# Mutating a nanobody against an SRPBCC family protein

The surface covered by this nanobody combined loops and helices of its target, an SRPBCC family protein from an unclassified Lactobacillus. Leucine, isoleucine and proline side chains lay there alongside charged glutamate and lysine. All structures and binding effects described here were computed, not measured, and may be mistaken.

Target sequence: MEQKIFTNVRLVNQNQEQVQRFLLQPQSILKWVPEIRITEQSSDQFVIERTTEAPNKREQIKIISDNDQVTYVSTQGKIAYQVEFQLSKQSGKTLIKESLYLADQAAGKLPLKLLKPIAKHAFNLNLNNLAQVLEAQS

Starting nanobody: EVQLVESGGGLVQAGESLRLSCAASGSIASFWLPGWYRQPPGKQREGVAAILANGPTGYAESVKGRFAISKANAKNTVYLQMNSLRPEDTAVYYCKVESHLDDYWGQGTQVTVSS

Co-folded model of the target and the binder:
């Protein structure tokens, strides 16, 4: 069972098809998430390593696409999680809803009341980077 | 193995301040989540404050605005400044550090706040 931890929202001046295509490419993550590198890539998943101290120094990510949703599923790190990007069209722009989910077992191992606002802010900073990169591709 | 030694606890009256220190036997820069936890009498241990390796801090709602966590990497020490103390802050306070591999706890220091 998975628990939703937070949602961040960003309106991006880019069409939805371009946003979805960008999120589906594994190498795109290097353009908007700082301090990571990709060390392995296969046909359906890739491995990132963080250059800073983090709970998940190394983790495997699988990208899942379903209609207007792109999901990054992270495993093989200390904390398994999912990031869900729900996309919708708004007046020629794209609204991105970014939601973080943890499995109940992972959630129970963390001081979530302390960590939630920190994680929400960190993911929001990266979401702003994503928006800037997407808008520069116009 | 890293050893943690808390100090600075004691008996104080409501409204007073205390500063807790947690000295580590090794580098705290290698831990992603230094933090303070407390166990009030007859209750389960709860998180109080945490500081990420890169600086962001988080607090329990009951202490927000009154407590401040900080760290000094050069001294391998984590601090908890506790202002405007209340009787409900009475607890054993524990320092904890976490890496991607292991967690380490201190032995705890008693804080007692009388009315």
């Amino acid at each position: 069972m998975e628990q939703k931890i937070f949602t961040n929202v960003r309106l991006v001046n880019q069409n939805q098809e371009q946003v979805q295509r960008f999120l589906l490419q594994p190498q795109s993550i290097l353009k908007w998430v700082p301090e990571i590198r990709i060390t392995e890539q296969s046909s359906d998943q890739f491995v990132i390593e963080r250059t800073t101290e983090a709970p998940n120094k190394r983790e495997q990510i699988k990208i899942i696409s379903d209609n207007d949703q792109v999901t990054y599923v992270s495993t093989q790190g200390k904390i398994a999680y999912q990031v869900e990007f729900q996309l919708s069209k708004q007046s020629g722009k794209t609204l991105i809803k970014e939601s973080l989910y943890l499995a109940d077992q992972a959630a129970g191992k963390l001081p979530l009341k302390l960590l939630k606002p920190i994680a929400k802010h960190a993911f929001n900073l990266n979401l702003n980077n994503l928006a800037q990169v997407l808008e520069a591709q116009s | 193995e890293v050893q943690l030694v808390e100090s600075g606890g004691g008996l104080v009256q409501a409204g007073e301040s205390l500063r807790l220190s947690c000295a580590a036997s090794g580098s705290i820069a290698s831990f992603w989540l230094p933090g303070w936890y407390r166990q009030p009498p007859g209750k389960q241990r709860e998180g109080v404050a945490a500081i990420l390796a890169n600086g962001p801090t988080g607090y329990a709602e009951s202490v927000k605005g009154r407590f401040a966590i900080s760290k000094a990497n050069a001294k391998n020490t984590v601090y908890l400044q506790m202002n405007s103390l209340r009787p409900e802050d009475t607890a054993v306070y524990y320092c904890k550090v976490e890496s991607h591999l292991d967690d380490y706890w201190g032995q705890g220091t008693q804080v007692t706040v009388s009315s």

Numbering runs sequentially along each chain, without an antibody numbering scheme. Initially, the binder's CDR1 placed Trp32 against target Glu53, Ala54, Pro55, Leu110 and Leu115. CDR2 met target Leu114 and Ile118, while Glu98 and Asp103 in CDR3 formed salt bridges with target Lys78. Every mutation was made in the binder, starting from the best design so far.

## Round 1: leucine 52 to aspartate, glutamate 98 to phenylalanine

The predicted effect of these mutations on binding was favorable. Phe98 exchanged the salt bridge with target Lys78 for packing against target Pro111, a ring that suits an aromatic partner. Asp52 in CDR2 still met target Ile118. Binder Pro56 gained target His121, while Trp32 lost target Ala54. Both mutations were kept, their separate contributions unknown.

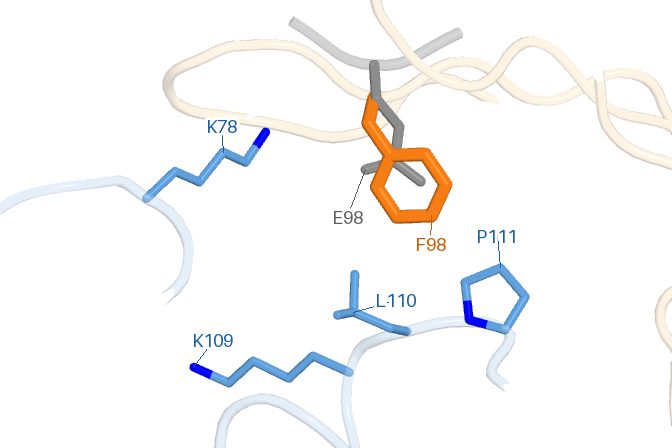
Glutamate 98 to phenylalanine near target Lys78, Lys109, Leu110 and Pro111, with the old side chain gray, the new one orange and target residues blue. Here and below, any dashes link polar atoms that lie close in one sampled model; a bond that most other predictions lack is treated as absent in the text.

## Round 2: serine 30 to arginine, alanine 53 to serine

With these mutations, the binder was expected to bind about as tightly. Arg30 in CDR1, despite its complementary charge, only grazed target Glu53, as serine had. Position 53 in CDR2 made no lasting contact either way. Neither mutation was kept.

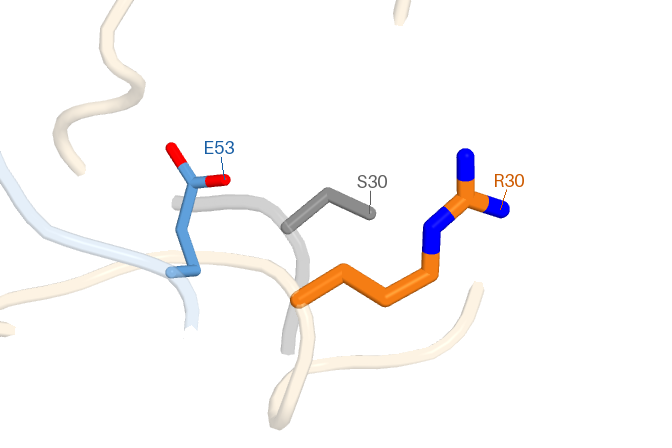
Serine 30 to arginine beside target Glu53.

## Round 3: proline 34 to leucine, alanine 53 to serine

The Leu34/Ser53 variant showed improved predicted binding and became the best design so far. Neither residue touched the target steadily, but Trp32 regained target Ala54. Removing a rigid proline may have let CDR1 settle differently, although direct contacts did not explain the gain.

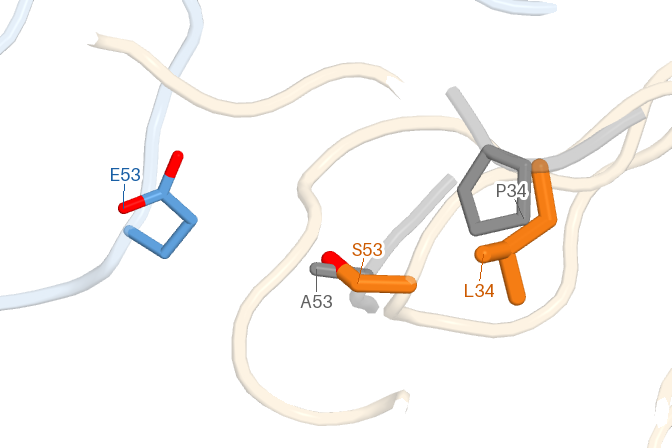
Proline 34 to leucine and alanine 53 to serine, with target Glu53.

## Round 4: serine 30 to arginine, serine 99 to aspartate

When this pair was introduced, the computed verdict for binding was impairment. Arg30 again skimmed target Glu53, and Asp99 preserved the backbone hydrogen bond to target Lys78. However, His100 lost its backbone hydrogen bond and packing with target Glu53, and Asp103 lost its salt bridge. In this pose, the added charges apparently unsettled CDR3. The pair was discarded.

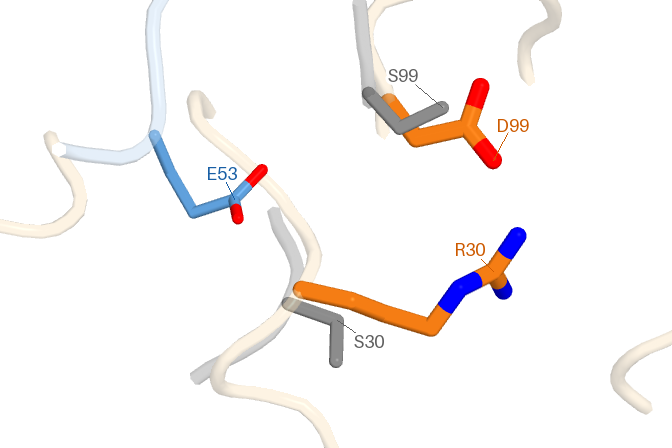
Serine 30 to arginine and serine 99 to aspartate, with target Glu53.

## Round 5: tryptophan 32 to isoleucine, leucine 33 to isoleucine, aspartate 103 to glutamate

The predicted effect of these mutations was strongly detrimental, and they were rejected. No reliable complex could be modelled. Trp32 had spanned target Glu53 to Pro55, Ile79, Leu110 and Leu115, a reach isoleucine probably could not match. Leu33's packing on target Leu115 and Asp103's salt bridge were also at stake, so the cause remained uncertain.

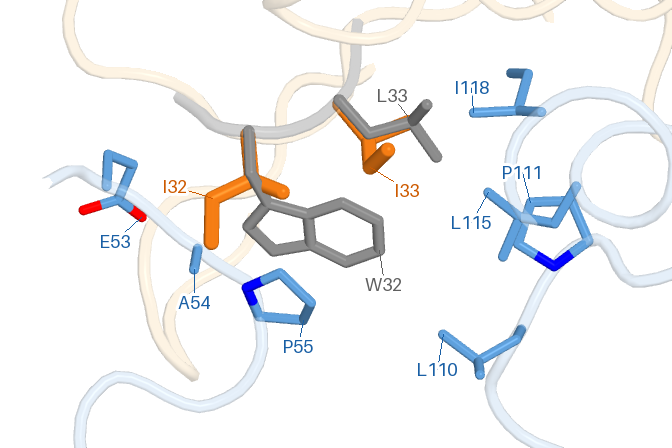
Tryptophan 32 and leucine 33 to isoleucine, overlaid on the earlier pose near target Pro55, Leu110 and Leu115.

## Round 6: alanine 50 to proline, aspartate 102 to serine, aspartate 103 to threonine

With these mutations, the binder was expected to bind much less tightly. Its placement became uncertain, and the variant was dropped. Proline may have distorted the backbone where Ala50 had rested on target Leu114. The other mutations removed two negative charges near target Lys78, including its salt-bridge partner Asp103.

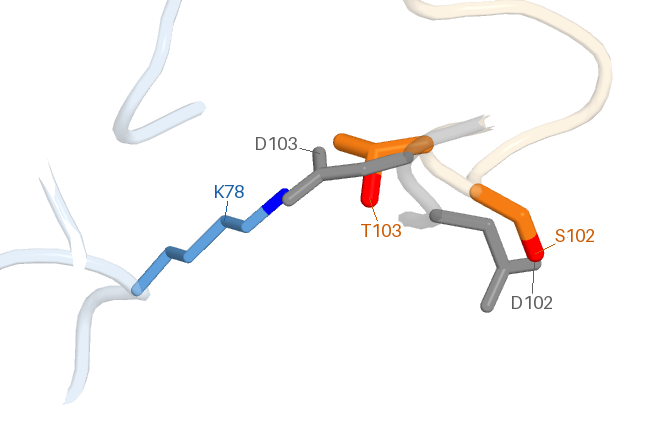
Aspartate 102 to serine and aspartate 103 to threonine, overlaid on the earlier pose near target Lys78.

## Round 7: aspartate 52 to isoleucine, phenylalanine 98 to leucine, histidine 100 to serine

This variant showed reduced predicted binding and was set aside. Ile52 still packed against target Ile118, but Leu98 lost the packing on target Pro111, and Ser100 lacked histidine's hydrogen bonds to target Glu53. Binder Leu33 gained target Pro111 while Pro56 lost target His121. The smaller CDR3 side chains plausibly left the interface underfilled.

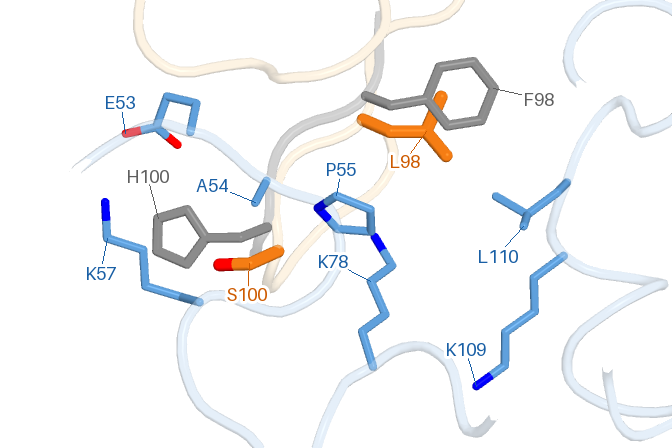
Phenylalanine 98 to leucine and histidine 100 to serine, near target Glu53, Lys57, Lys78 and Leu110.

## Round 8: alanine 29 to serine, serine 30 to arginine

When these CDR1 mutations were introduced, the computed verdict was essentially no change. Both residues merely brushed target Glu53, and binder Pro56 lost target His121. Polar groups at this edge seemed to offer little without a firm partner, and neither was retained.

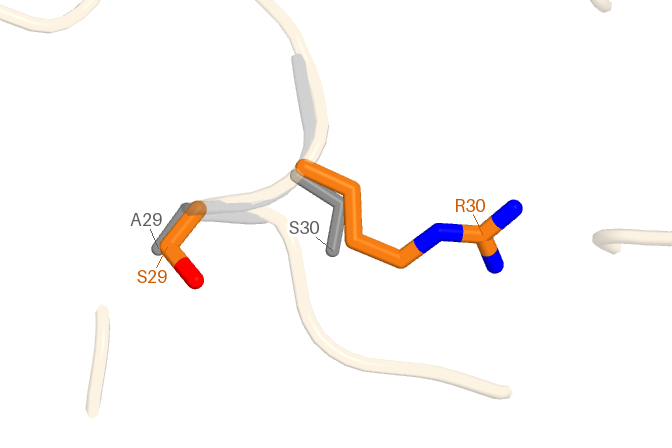
Alanine 29 to serine and serine 30 to arginine, with no target residue near enough to draw.

## Round 9: phenylalanine 31 to asparagine, histidine 100 to serine

The predicted effect of this pair was strongly detrimental. Asn31, replacing a marginal contact, hydrogen-bonded to target Thr52. Ser100 traded the bonds to target Glu53 for a backbone bond with target Ala54, and Ala29 gained target Glu53. Yet Trp32 lost target Glu53, Ala54 and Pro55, suggesting that the new contacts could not repay lost aromatic packing. The pair was rejected.

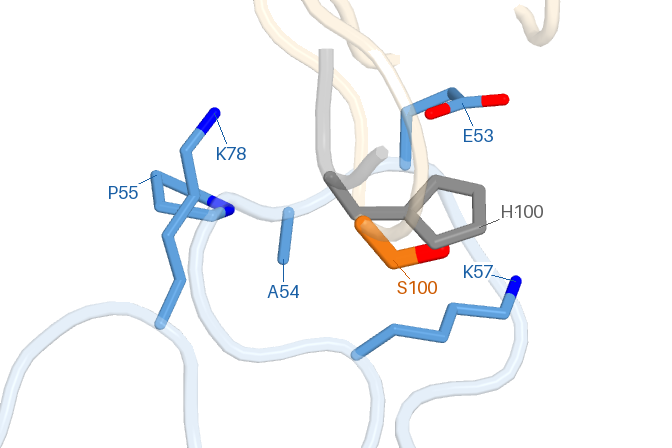
Histidine 100 to serine near target Glu53, Ala54, Pro55, Lys57 and Lys78.

## Round 10: leucine 33 to phenylalanine, aspartate 52 to glutamate, threonine 57 to tryptophan

With these mutations, the binder was expected to bind far less tightly. No dependable pose emerged, and none was kept. All three enlarged residues facing the target's helical surface: Leu33 on Leu115, Asp52 on Ile118, and Thr57 near Pro117 and Ile118. Crowding was a plausible cause.

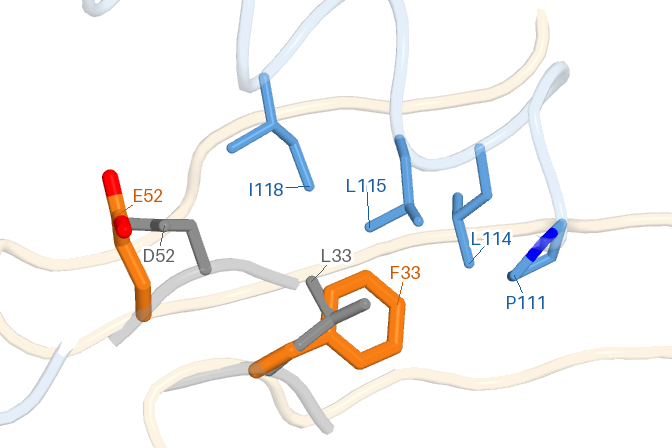
Leucine 33 to phenylalanine and aspartate 52 to glutamate, near target Pro111, Leu114, Leu115 and Ile118.

## Round 11: aspartate 52 to asparagine, aspartate 103 to glutamate

The Asn52/Glu103 variant showed reduced predicted binding and was discarded. Asn52 maintained contact with target Ile118, but the longer Glu103 lost the salt bridge to target Lys78 and only grazed target Lys109. Conserving a charge did not conserve its geometry, which may explain the decline.

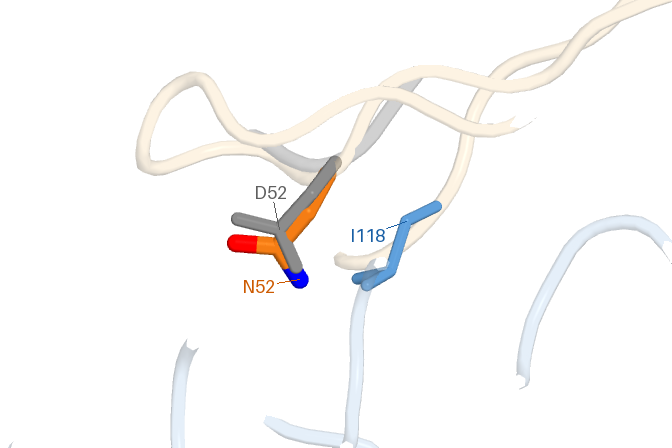
Aspartate 52 to asparagine beside target Ile118.

## Round 12: serine 30 to arginine, aspartate 52 to leucine, serine 99 to aspartate

When these mutations were introduced, the computed verdict was improvement, and all were carried forward. The pose shifted. Restored Leu52 packed against target Pro55 and Ile118, Asp99 formed a salt bridge with target Lys78, and Arg30 made a backbone hydrogen bond to that lysine. Trp32 exchanged target Glu53, Ala54 and Leu115 for Lys78. Binder Leu33 gained target Pro111, and Asn54 gained target Glu53.

Only Leu52 distinguished this variant from that of round 4. A hydrophobic residue between two nonpolar partners may therefore have favored a pose in which Arg30 and Asp99 became useful.

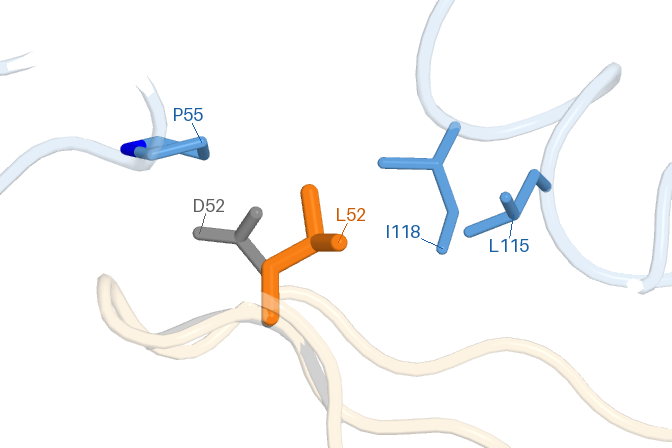
Aspartate 52 to leucine near target Pro55, Leu115 and Ile118, with the earlier binder overlaid on the variant's pose.

## Round 13: tryptophan 32 to valine, glycine 58 to leucine

The predicted effect of this pair was strongly detrimental. The model found no convincing pose, and the pair was dropped. Valine was probably too small to span target Pro55, Lys78, Ile79 and Leu110 as tryptophan had. Leu58 also added bulk where glycine had skirted target Leu114 and Ile118.

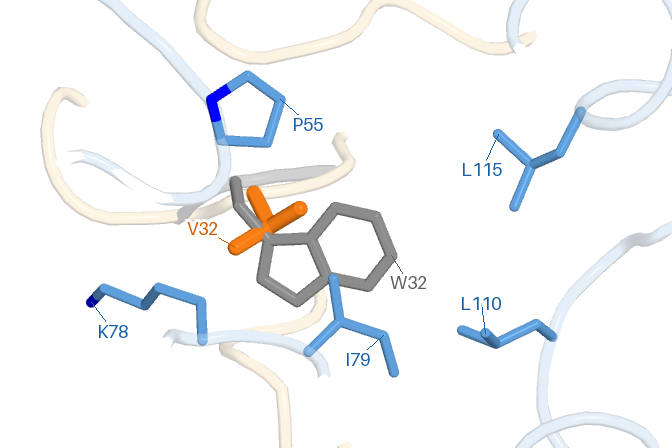
Tryptophan 32 to valine, overlaid on the earlier pose near target Pro55, Lys78, Ile79 and Leu110.

## Round 14: tryptophan 32 to tyrosine, threonine 57 to isoleucine

With these mutations, the binder was expected to bind much less tightly, and both were rejected. Tyr32 retained target Pro55, Lys78 and Ile79 but missed Leu110, while position 57 remained peripheral. Binder Phe98 lost target Lys109, and Leu101 lost target Ala106 and Leu110. A single aromatic ring seemed insufficient here.

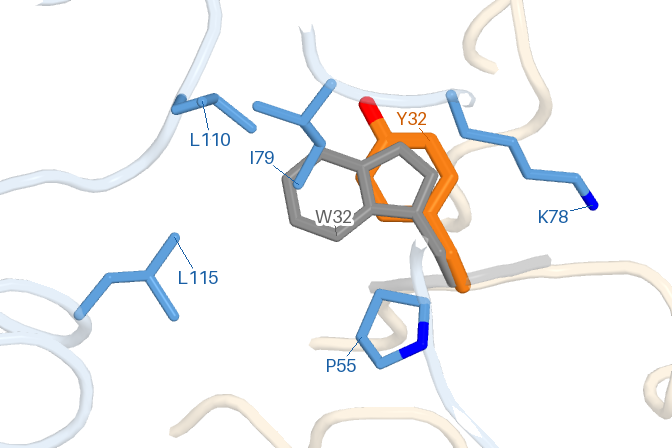
Tryptophan 32 to tyrosine near target Pro55, Lys78, Ile79 and Leu110.

## Round 15: tryptophan 32 to leucine, asparagine 54 to serine, phenylalanine 98 to leucine

This variant showed greatly reduced predicted binding and was discarded. Leu32 also missed target Leu110, Ser54 lost target Pro55, and Leu98 gave up firm packing on target Lys109 to Pro111. Binder Tyr37 lost target Pro111, Leu52 lost target Pro55, and Leu101 lost its backbone bond to target Lys109. Shrinking three side chains apparently loosened their neighbors too.

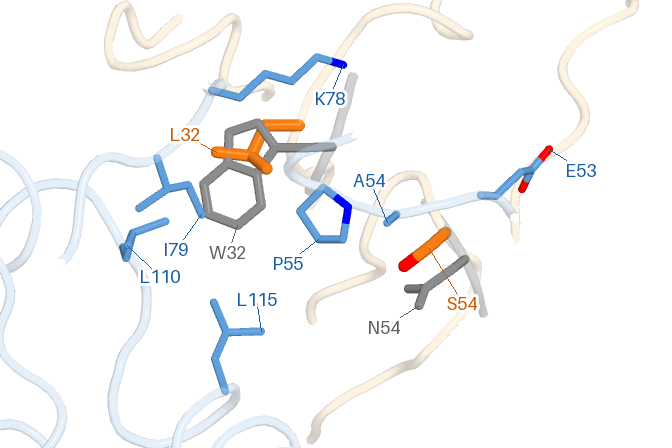
Tryptophan 32 to leucine and asparagine 54 to serine, near target Glu53, Ala54, Pro55 and Leu110.

## Round 16: leucine 52 to proline, lysine 96 to glycine, aspartate 103 to leucine

When these mutations were introduced, the computed verdict was severe impairment. No trustworthy pose remained, and none was adopted. Leu52 had bridged target Pro55 and Ile118, whereas Lys96 and Asp103 had only brushed target Lys109. Lost packing, or backbone changes from proline and glycine, could have been responsible.

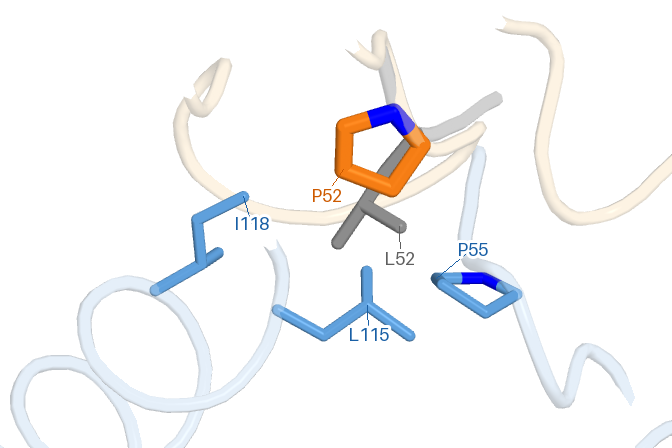
Leucine 52 to proline, overlaid on the earlier pose near target Pro55, Leu115 and Ile118.

## Round 17: arginine 30 to serine, alanine 50 to glycine

The predicted effect of this pair was strongly detrimental. The binder could not be placed reliably, and the pair was rejected. Glycine removed the methyl group resting on target Leu114, while serine replaced the residue that had made a backbone bond to target Lys78. Either change may have mattered.

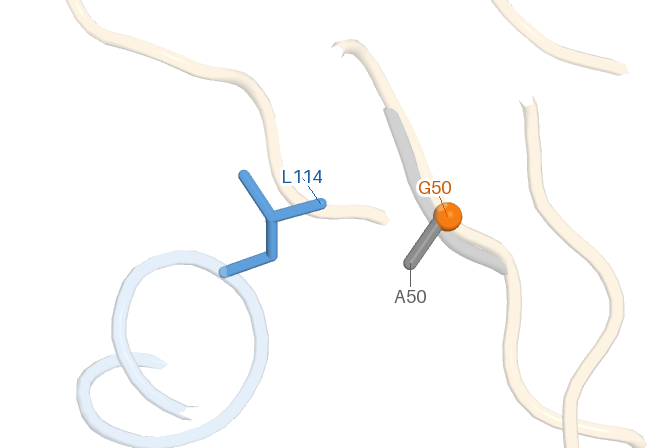
Alanine 50 to glycine, overlaid on the earlier pose beside target Leu114.

## The final design

The best design overall came from round 12. It was predicted to bind far better than the starting nanobody, with a confidently modelled interface. It carried Arg30, Leu34, Ser53, Phe98 and Asp99, with position 52 back at its original leucine.

Final nanobody: EVQLVESGGGLVQAGESLRLSCAASGSIARFWLLGWYRQPPGKQREGVAAILSNGPTGYAESVKGRFAISKANAKNTVYLQMNSLRPEDTAVYYCKVFDHLDDYWGQGTQVTVSS

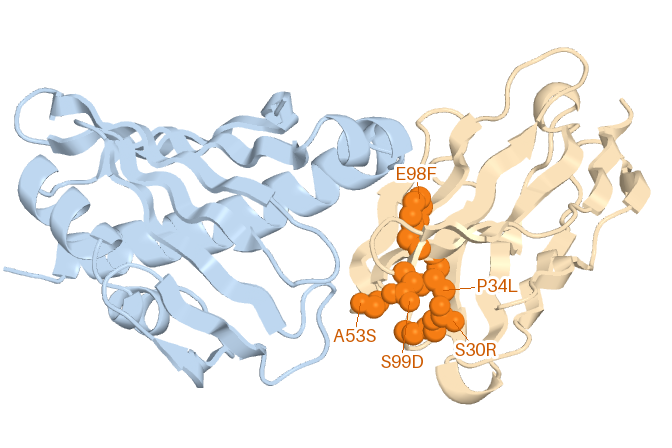
The final complex, with the target pale blue, the binder pale orange and side chains differing from the start as orange spheres.

## What this target wants from a binder

The predictions favored broad hydrophobic coverage centered on binder Trp32, which joined target Pro55, Lys78, Ile79 and Leu110. Aromatic Phe98 covered target Lys109 to Pro111, supported by Leu33, Leu101 and framework Tyr37. Small Ala50 suited target Leu114, while aliphatic Leu52 bridged target Pro55 and Ile118.

Target Lys78 was the polar focus, accepting a salt bridge from Asp99, a backbone hydrogen bond involving Arg30, and packing from His100. The Arg30/Asp99 pair was favored only alongside Leu52.

The predictions disfavored variants with smaller residues at binder positions 32, 98 or 100, proline or glycine at 50, proline at 52, or several enlarged side chains against the target's helical surface. Because mutations were always tested in groups, these preferences remained inferences about combinations.